Side-chain swaps in a minibinder against PatD

The target was the heterocyst frequency control protein PatD, from Cyanobacteriota.

Target sequence: MSKDKILYIDSKPTRARMLPLLHFQQYQAFQQALEQLLQTITLADGQEAGLREGYQNVQLLFKRQISALSAEDFAPEHAPRWQSLQTEIYKQMRLLETDMMLLQASRSSATSQRRVLSVRDRLNTLIQYCEALLQL

Starting binder sequence: MKKIIIKILKYIKKKLSKPKSKLIYEYANNYDNDGGPIELKQIKALVEVIDDLDDLEEYLKDKIKQ

All structures and binding outcomes were computed, and none was tested by experiment.

1. The first mutant carried A28Q+K44T+D54L+D55E. In the starting binder, which served as the working design, Ala28 lay against the target's Leu95 and Lys44 against Met101, while Asp54 grazed Arg114 and Asp55 formed a salt bridge with Arg107. With these swaps included, the binder was predicted to fall far short of the working design. No reliable pose emerged. Glutamine may have been too large for the alanine's place, though any of the swaps could have contributed.

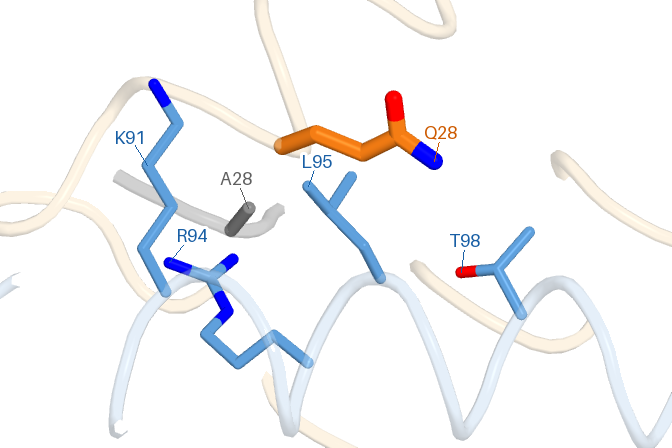
A28Q beside the target's Lys91, Arg94, Leu95 and Thr98, with the old side chain gray, the new one orange and target residues blue. The close-ups each come from a single predicted structure, whose polar contacts are dashed; only those that persist from model to model count as bonds in the text.

2. Y31F+L40R changed the binder's loop residue Tyr31, which brushed the target's Tyr90, and Leu40 in helix 2, which rested on the target's Met101. Following these swaps, the target was expected to be bound far more weakly. The binder could not be placed with confidence. One plausible cost was the exchange of leucine, a good nonpolar partner for methionine, for a charged side chain.

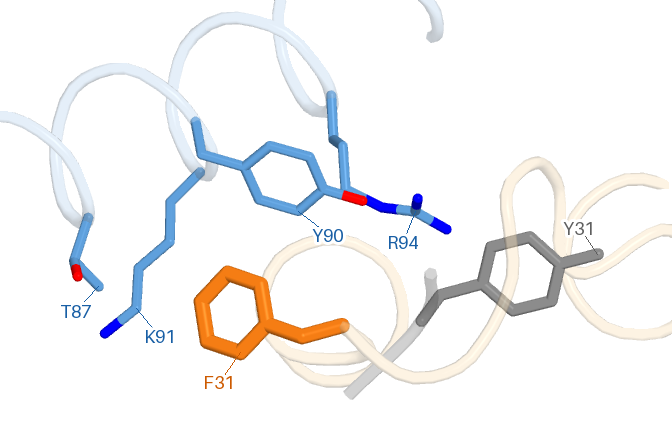
Y31F near the target's Thr87, Tyr90, Lys91 and Arg94.

3. Y25A+D32P+G35Q+D55F spanned both helices and the loop between them. The binder's Tyr25 had no lasting contact, Asp32 skimmed the target's Tyr90 and Arg94, the Gly35 backbone hydrogen-bonded to Arg94, and Asp55 paired with Arg107. Predicted affinity, with the working design as reference, dropped sharply, and the pose was uncertain. Adding a proline and removing a glycine both restrict a backbone and may have reshaped the loop, while phenylalanine could not supply a salt bridge.

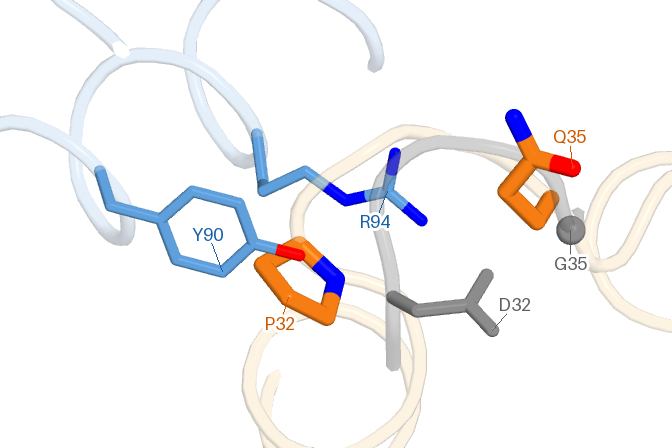
D32P+G35Q near the target's Tyr90 and Arg94, with the mutant laid onto the working design's pose.

4. N33I+K44I put isoleucine in place of the binder's Asn33, a loop residue lightly touching the target's Tyr90 and Arg94, and of Lys44, which leaned on the target's Met101. The prediction: likely a much poorer binder than the working design. No dependable pose was available to explain it. Lysine can pack through its long, flexible hydrocarbon stem, which shorter, branched residues such as isoleucine and threonine may imitate poorly.

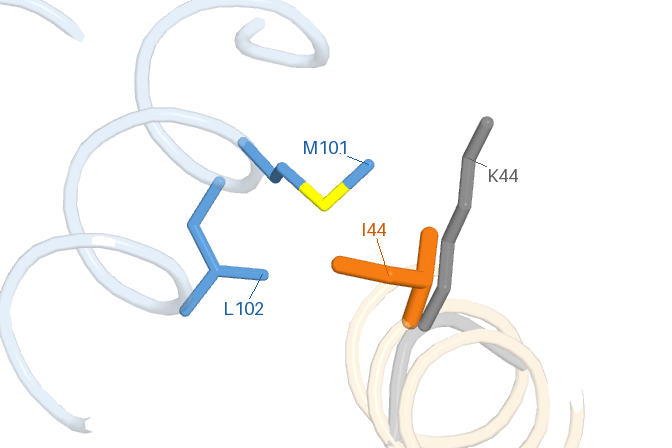
K44I beside the target's Met101 and Leu102.

5. I24V+Y27W+N29H+D52K mainly altered helix 1. There Ile24 grazed the target's Leu95 and Thr98, Tyr27 lay across Arg94, Glu97 and Thr98 with a hydrogen bond to Glu97, and Asn29 hydrogen-bonded to Lys91. In helix 2, Asp52 paired with the target's Arg107. The swaps yielded a binder modelled to grip less firmly. Trp27 kept the packing and hydrogen-bonded with Arg94 but no longer with Glu97, His29 only packed against Lys91, and Lys52 scarcely met Arg107. The lost polar contacts perhaps outweighed new packing by the binder's Leu40 and Ile43.

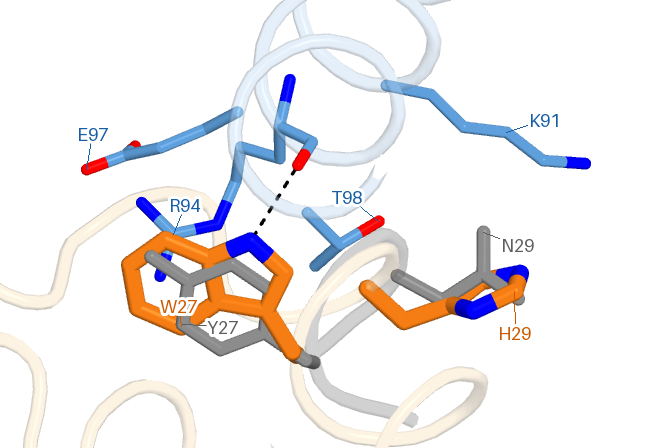
Y27W+N29H among the target's Lys91, Arg94, Glu97 and Thr98.

6. Y27F+L40A+E48I+D52R replaced the binder's Tyr27, hydrogen-bonded to the target's Glu97, and Leu40, seated on Met101. It also replaced Glu48 and Asp52, which met the target's Arg107 through a faint contact and a salt bridge, respectively. The takeaway was that predicted binding deteriorated greatly. No pose was trustworthy, but chemistry suggested several costs: a missing hydroxyl, less nonpolar surface, and a positive charge facing an arginine.

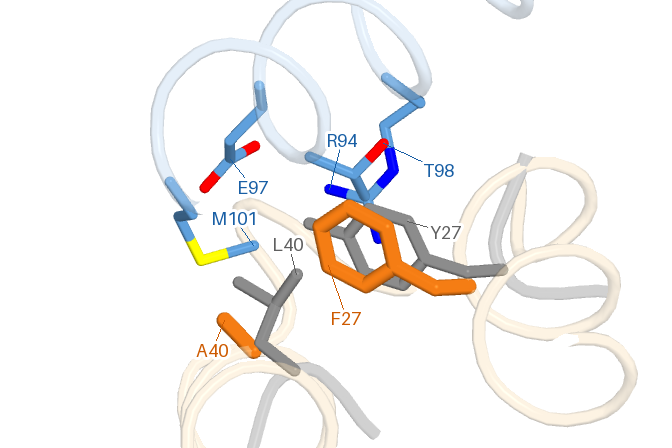
Y27F+L40A near the target's Arg94, Glu97, Thr98 and Met101.

7. I43Y+D54T changed marginal contacts in helix 2, where Ile43 just reached the target's Thr98 and Met101, and Asp54 just reached Arg114. As long as it carried these swaps, the binder was expected to underperform the working design. Tyr43 settled against Thr98 and Thr54 against Arg114, but the pose shifted. Despite gains elsewhere, the binder's Tyr27 lost its hydrogen bond to Glu97 and its packing on Thr98, and Asp55 lost its bridge to Arg107. The new contacts apparently displaced more valuable ones.

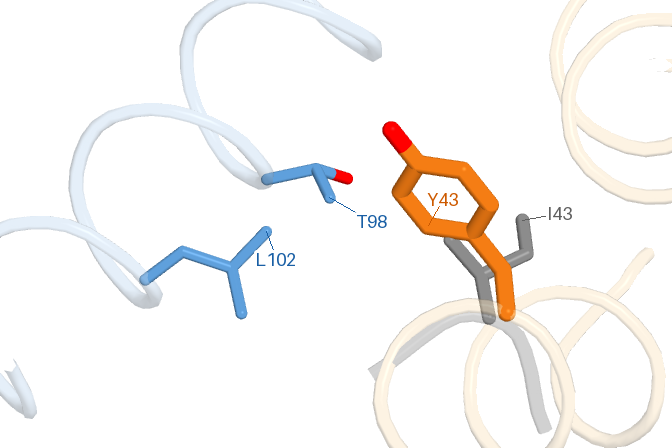
I43Y beside the target's Thr98 and Leu102, with the working design laid onto the mutant's pose.

8. The next mutant was Y31F+D32S+L40R+D52S. The binder's Tyr31 and Asp32 had brushed the target's Tyr90, with Asp32 also near Arg94, while Leu40 had covered Met101 and Asp52 had bridged to Arg107. Following the swaps, the target was predicted to be bound less well. Phe31 nestled against the target's Thr87, Tyr90 and Lys91, Ser32 made no stable contact, and Ser52 hydrogen-bonded to Arg107. Arg40 formed a salt bridge with the target's Glu97, possibly a poor trade for leucine's nonpolar packing.

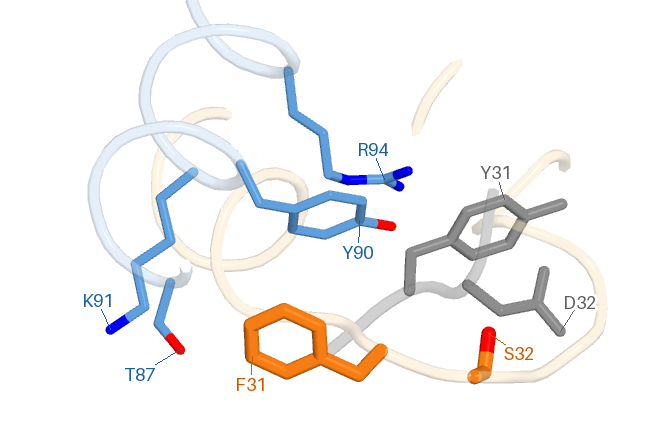
Y31F+D32S near the target's Thr87, Tyr90, Lys91 and Arg94.

9. E48D+D52G shortened the binder's Glu48, which skimmed the target's Arg107, and removed the Asp52 side chain that paired with the same arginine. Computed affinity, relative to the working design, was roughly maintained, and the swaps were not kept. Asp48 and Gly52 made only glancing contact with Arg107. The salt bridge from position 52 therefore seemed dispensable, perhaps because the binder's Asp55 also offered that arginine a negative charge.

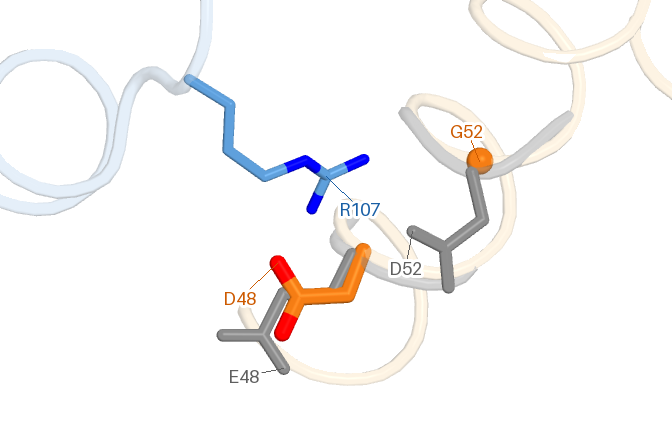
E48D+D52G beside the target's Arg107.

10. D51Y+D55Q neutralized two acids in helix 2: Asp51, salt-bridged to the target's Arg115, and Asp55, salt-bridged to its Arg107. The computed verdict: likely a far weaker binder than the working design. The mutant had no well-defined pose. The result suggested that this arginine-rich patch needed at least one of these carboxylates, although the bulk of tyrosine may also have interfered.

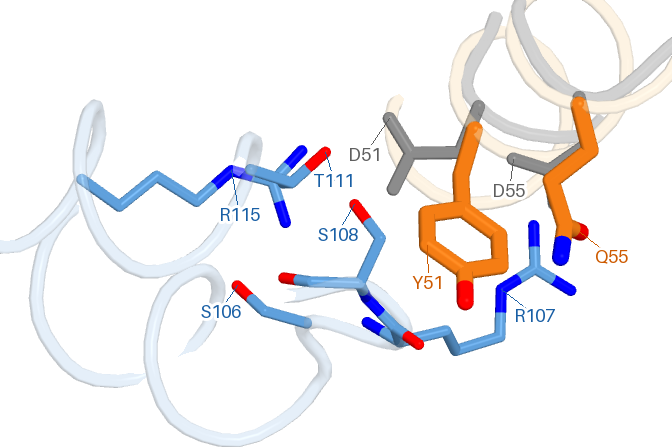
D51Y+D55Q near the target's Arg107, Thr111 and Arg115, with the mutant laid onto the working design's pose.

11. Y25E+D52S+D54E+D55E changed the binder's Tyr25, which had no regular partner, Asp52 and Asp55, both paired with the target's Arg107, and Asp54, which hardly reached Arg114. The swaps yielded a binder predicted to grip more firmly, and it became the working design. Glu54 formed a salt bridge with Arg114, Glu55 kept the bridge to Arg107, Ser52 hydrogen-bonded to Arg107, and Glu25 stayed out of steady contact. Glutamate's extra methylene plausibly gave position 54 the reach it had lacked, though that swap was not tested alone.

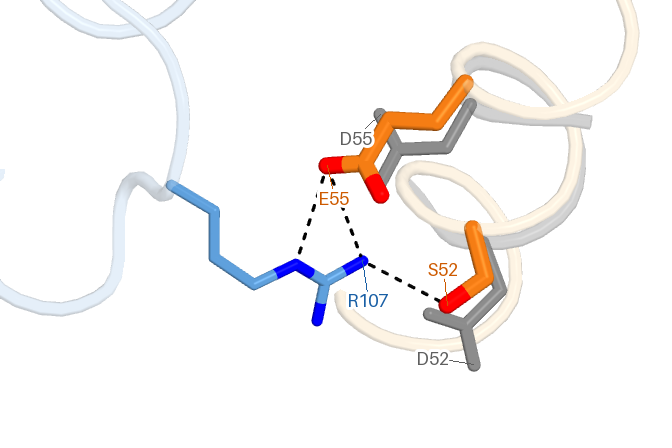
D52S+D55E beside the target's Arg107.

12. I24V+A28I altered helix 1 of the new working design, where Ile24 lightly touched the target's Leu95 and Thr98, and Ala28 sat against Lys91 and Leu95. In short, modelled binding deteriorated severely, and no convincing pose was found. As with glutamine earlier, a larger side chain at position 28 may have held the helix away from the target, although trimming Ile24 could also have mattered.

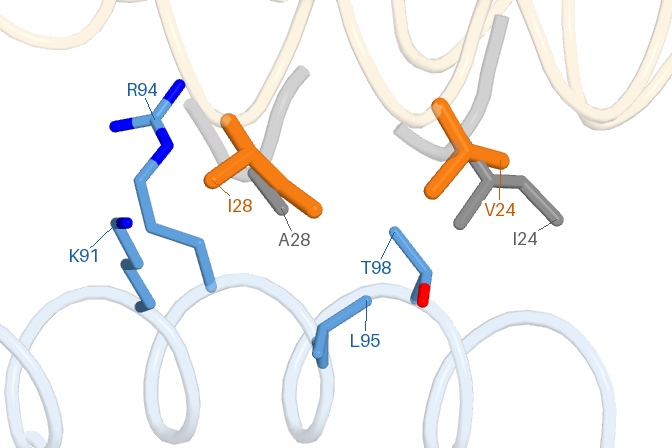
I24V+A28I near the target's Lys91, Arg94, Leu95 and Thr98.

13. M1S+N29T changed the binder's first residue, which made no persistent contact, and Asn29, which by now only grazed the target's Lys91. With these swaps in place, the binder was predicted to track the working design closely, and they were not carried forward. Ser1 likewise found no partner, and Thr29 packed against Lys91. That added contact appeared to be worth little.

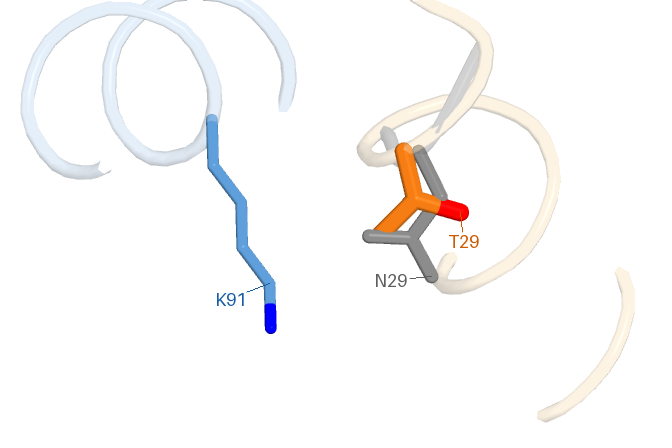
N29T beside the target's Lys91.

14. N29T+Y31P+A45G+V47A came next. In the working design, Tyr31 lay against the target's Thr87 and Tyr90 and hydrogen-bonded to Tyr90 through its own backbone. The binder's Asn29 brushed Lys91, Ala45 had no stable contact, and Val47 rested on Leu102. Following the swaps, the target was expected to be bound much less well. The pose was unresolved. Proline would remove the aromatic ring and constrain the loop, and glycine may have loosened helix 2.

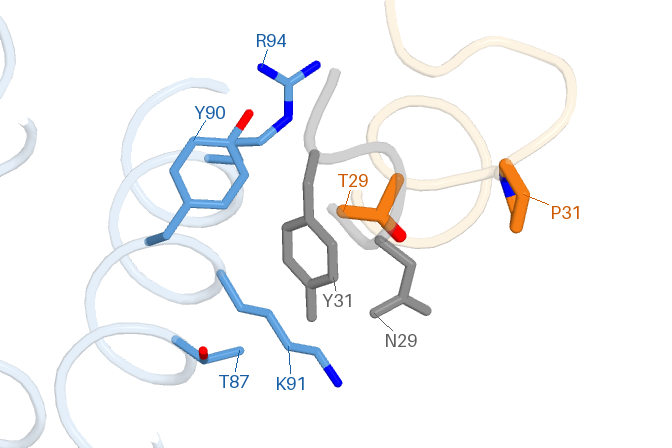
N29T+Y31P near the target's Thr87, Tyr90, Lys91 and Arg94, with the mutant laid onto the working design's pose.

15. N30E+Y31F+E54L+E55D changed both the loop and helix 2. The binder's Asn30 skimmed the target's Tyr90 and Arg94, Tyr31 engaged Thr87 and Tyr90, and Glu54 and Glu55 paired with Arg114 and Arg107, respectively. Predicted affinity fell steeply from that of the working design. The binder adopted a different pose, with Glu30 bridging to the target's Arg114 and Arg115, Phe31 on Leu102 and Ala105, Asp55 paired with Arg94, and Leu54 unengaged. Moving an acid from helix 2 to the loop may have drawn the loop toward the arginine patch.

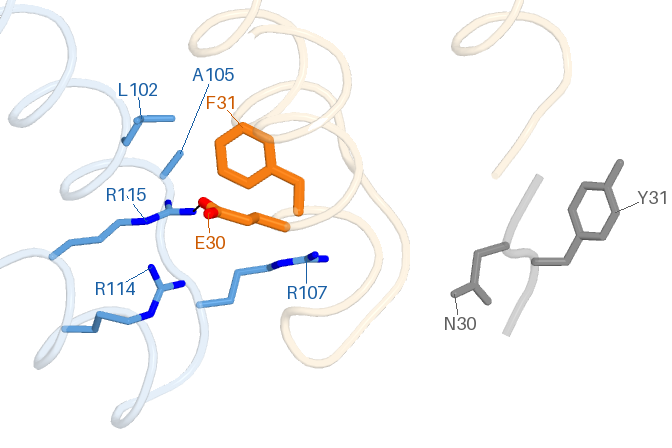
N30E+Y31F near the target's Leu102, Ala105, Arg107, Arg114 and Arg115, with the working design laid onto the mutant's pose.

16. A28D+D51E+S52E+E54T replaced the binder's Ala28, tucked against the target's Lys91 and Leu95, along with Asp51, Ser52 and Glu54, the respective partners of the target's Arg115, Arg107 and Arg114. The forecast: likely a far poorer binder than the working design. No pose could be assigned reliably. A carboxylate would be ill suited to the nonpolar Leu95, and threonine could not preserve the salt bridge to Arg114, so either might have contributed.

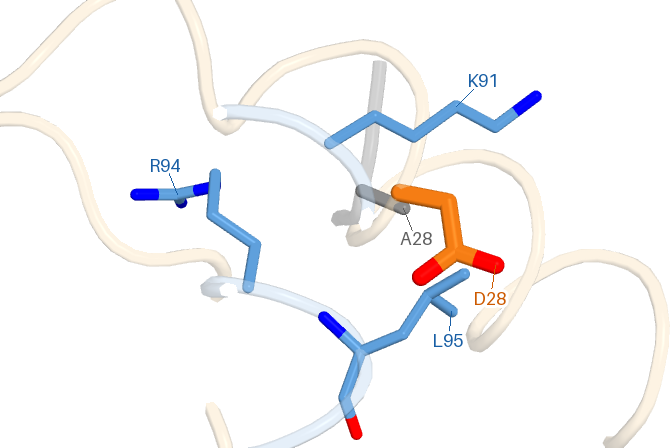
A28D near the target's Lys91, Arg94 and Leu95, with the mutant laid onto the working design's pose.

17. Y31F+V47A removed the hydroxyl from the binder's Tyr31, which lay on the target's Thr87 and Tyr90, and shortened Val47, which lay on Leu102. The pair yielded a binder computed to hold the target more firmly, and it became the working design. Phe31 lost the backbone hydrogen bond to Tyr90 but extended its packing to the target's Lys91, while Ala47 only brushed Leu102 and Arg115. The less polar ring may have fitted this patch better, although the two swaps were not separated. Earlier mutants containing Y31F had probably suffered from their other swaps.

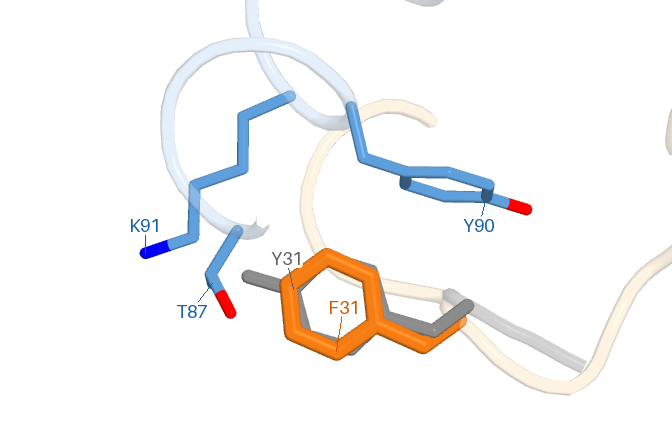
Y31F beside the target's Thr87, Tyr90 and Lys91.

The best design overall was mutant 17, which carried Y25E+Y31F+V47A+D52S+D54E+D55E relative to the start. It was predicted to bind far better than the starting binder, and its interface was modelled with confidence.

Final binder sequence: MKKIIIKILKYIKKKLSKPKSKLIEEYANNFDNDGGPIELKQIKALAEVIDSLEELEEYLKDKIKQ

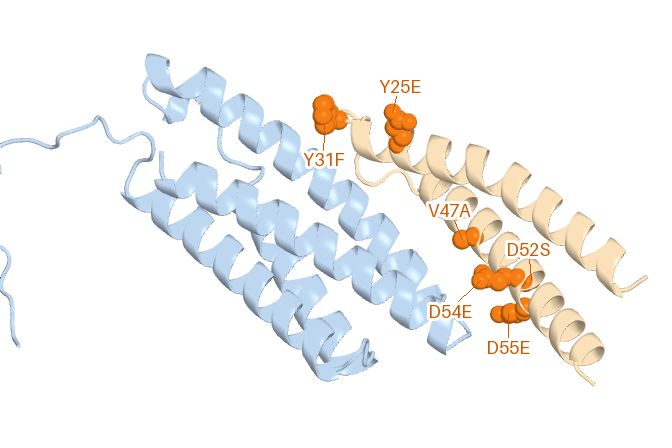
The final complex, with the target pale blue, the binder pale orange and the side chains that differ from the start as orange spheres.

The predictions favored a binder that laid aromatic and nonpolar side chains along the target's helical surface from Thr87 to Leu102. They favored tyrosine at binder position 27, lying across Arg94, Glu97 and Thr98 and hydrogen-bonding to Glu97, a small alanine at 28 against Leu95, and phenylalanine at 31 against Thr87, Tyr90 and Lys91. The binder's Leu40, Ile43 and Lys44 supplied hydrocarbon around the target's Met101, while alanine sufficed at 47. The backbones of the binder's Tyr27 and Asn33 hydrogen-bonded to Arg94.

Opposite the target's arginine patch, the predictions favored acids of suitable reach: Asp51 for Arg115, Glu54 for Arg114 and Glu55 for Arg107, with a neutral serine adequate at 52. The binder's Lys20 remained close to the like-charged Arg115 and was never varied. Because swaps always came in groups, the things to avoid were inferences. The predictions disfavored mutants with larger residues at 28, arginine or alanine at 40, branched residues at 44, proline in the loop, positive charge at 52, or loss of the acids at 51, 54 and 55.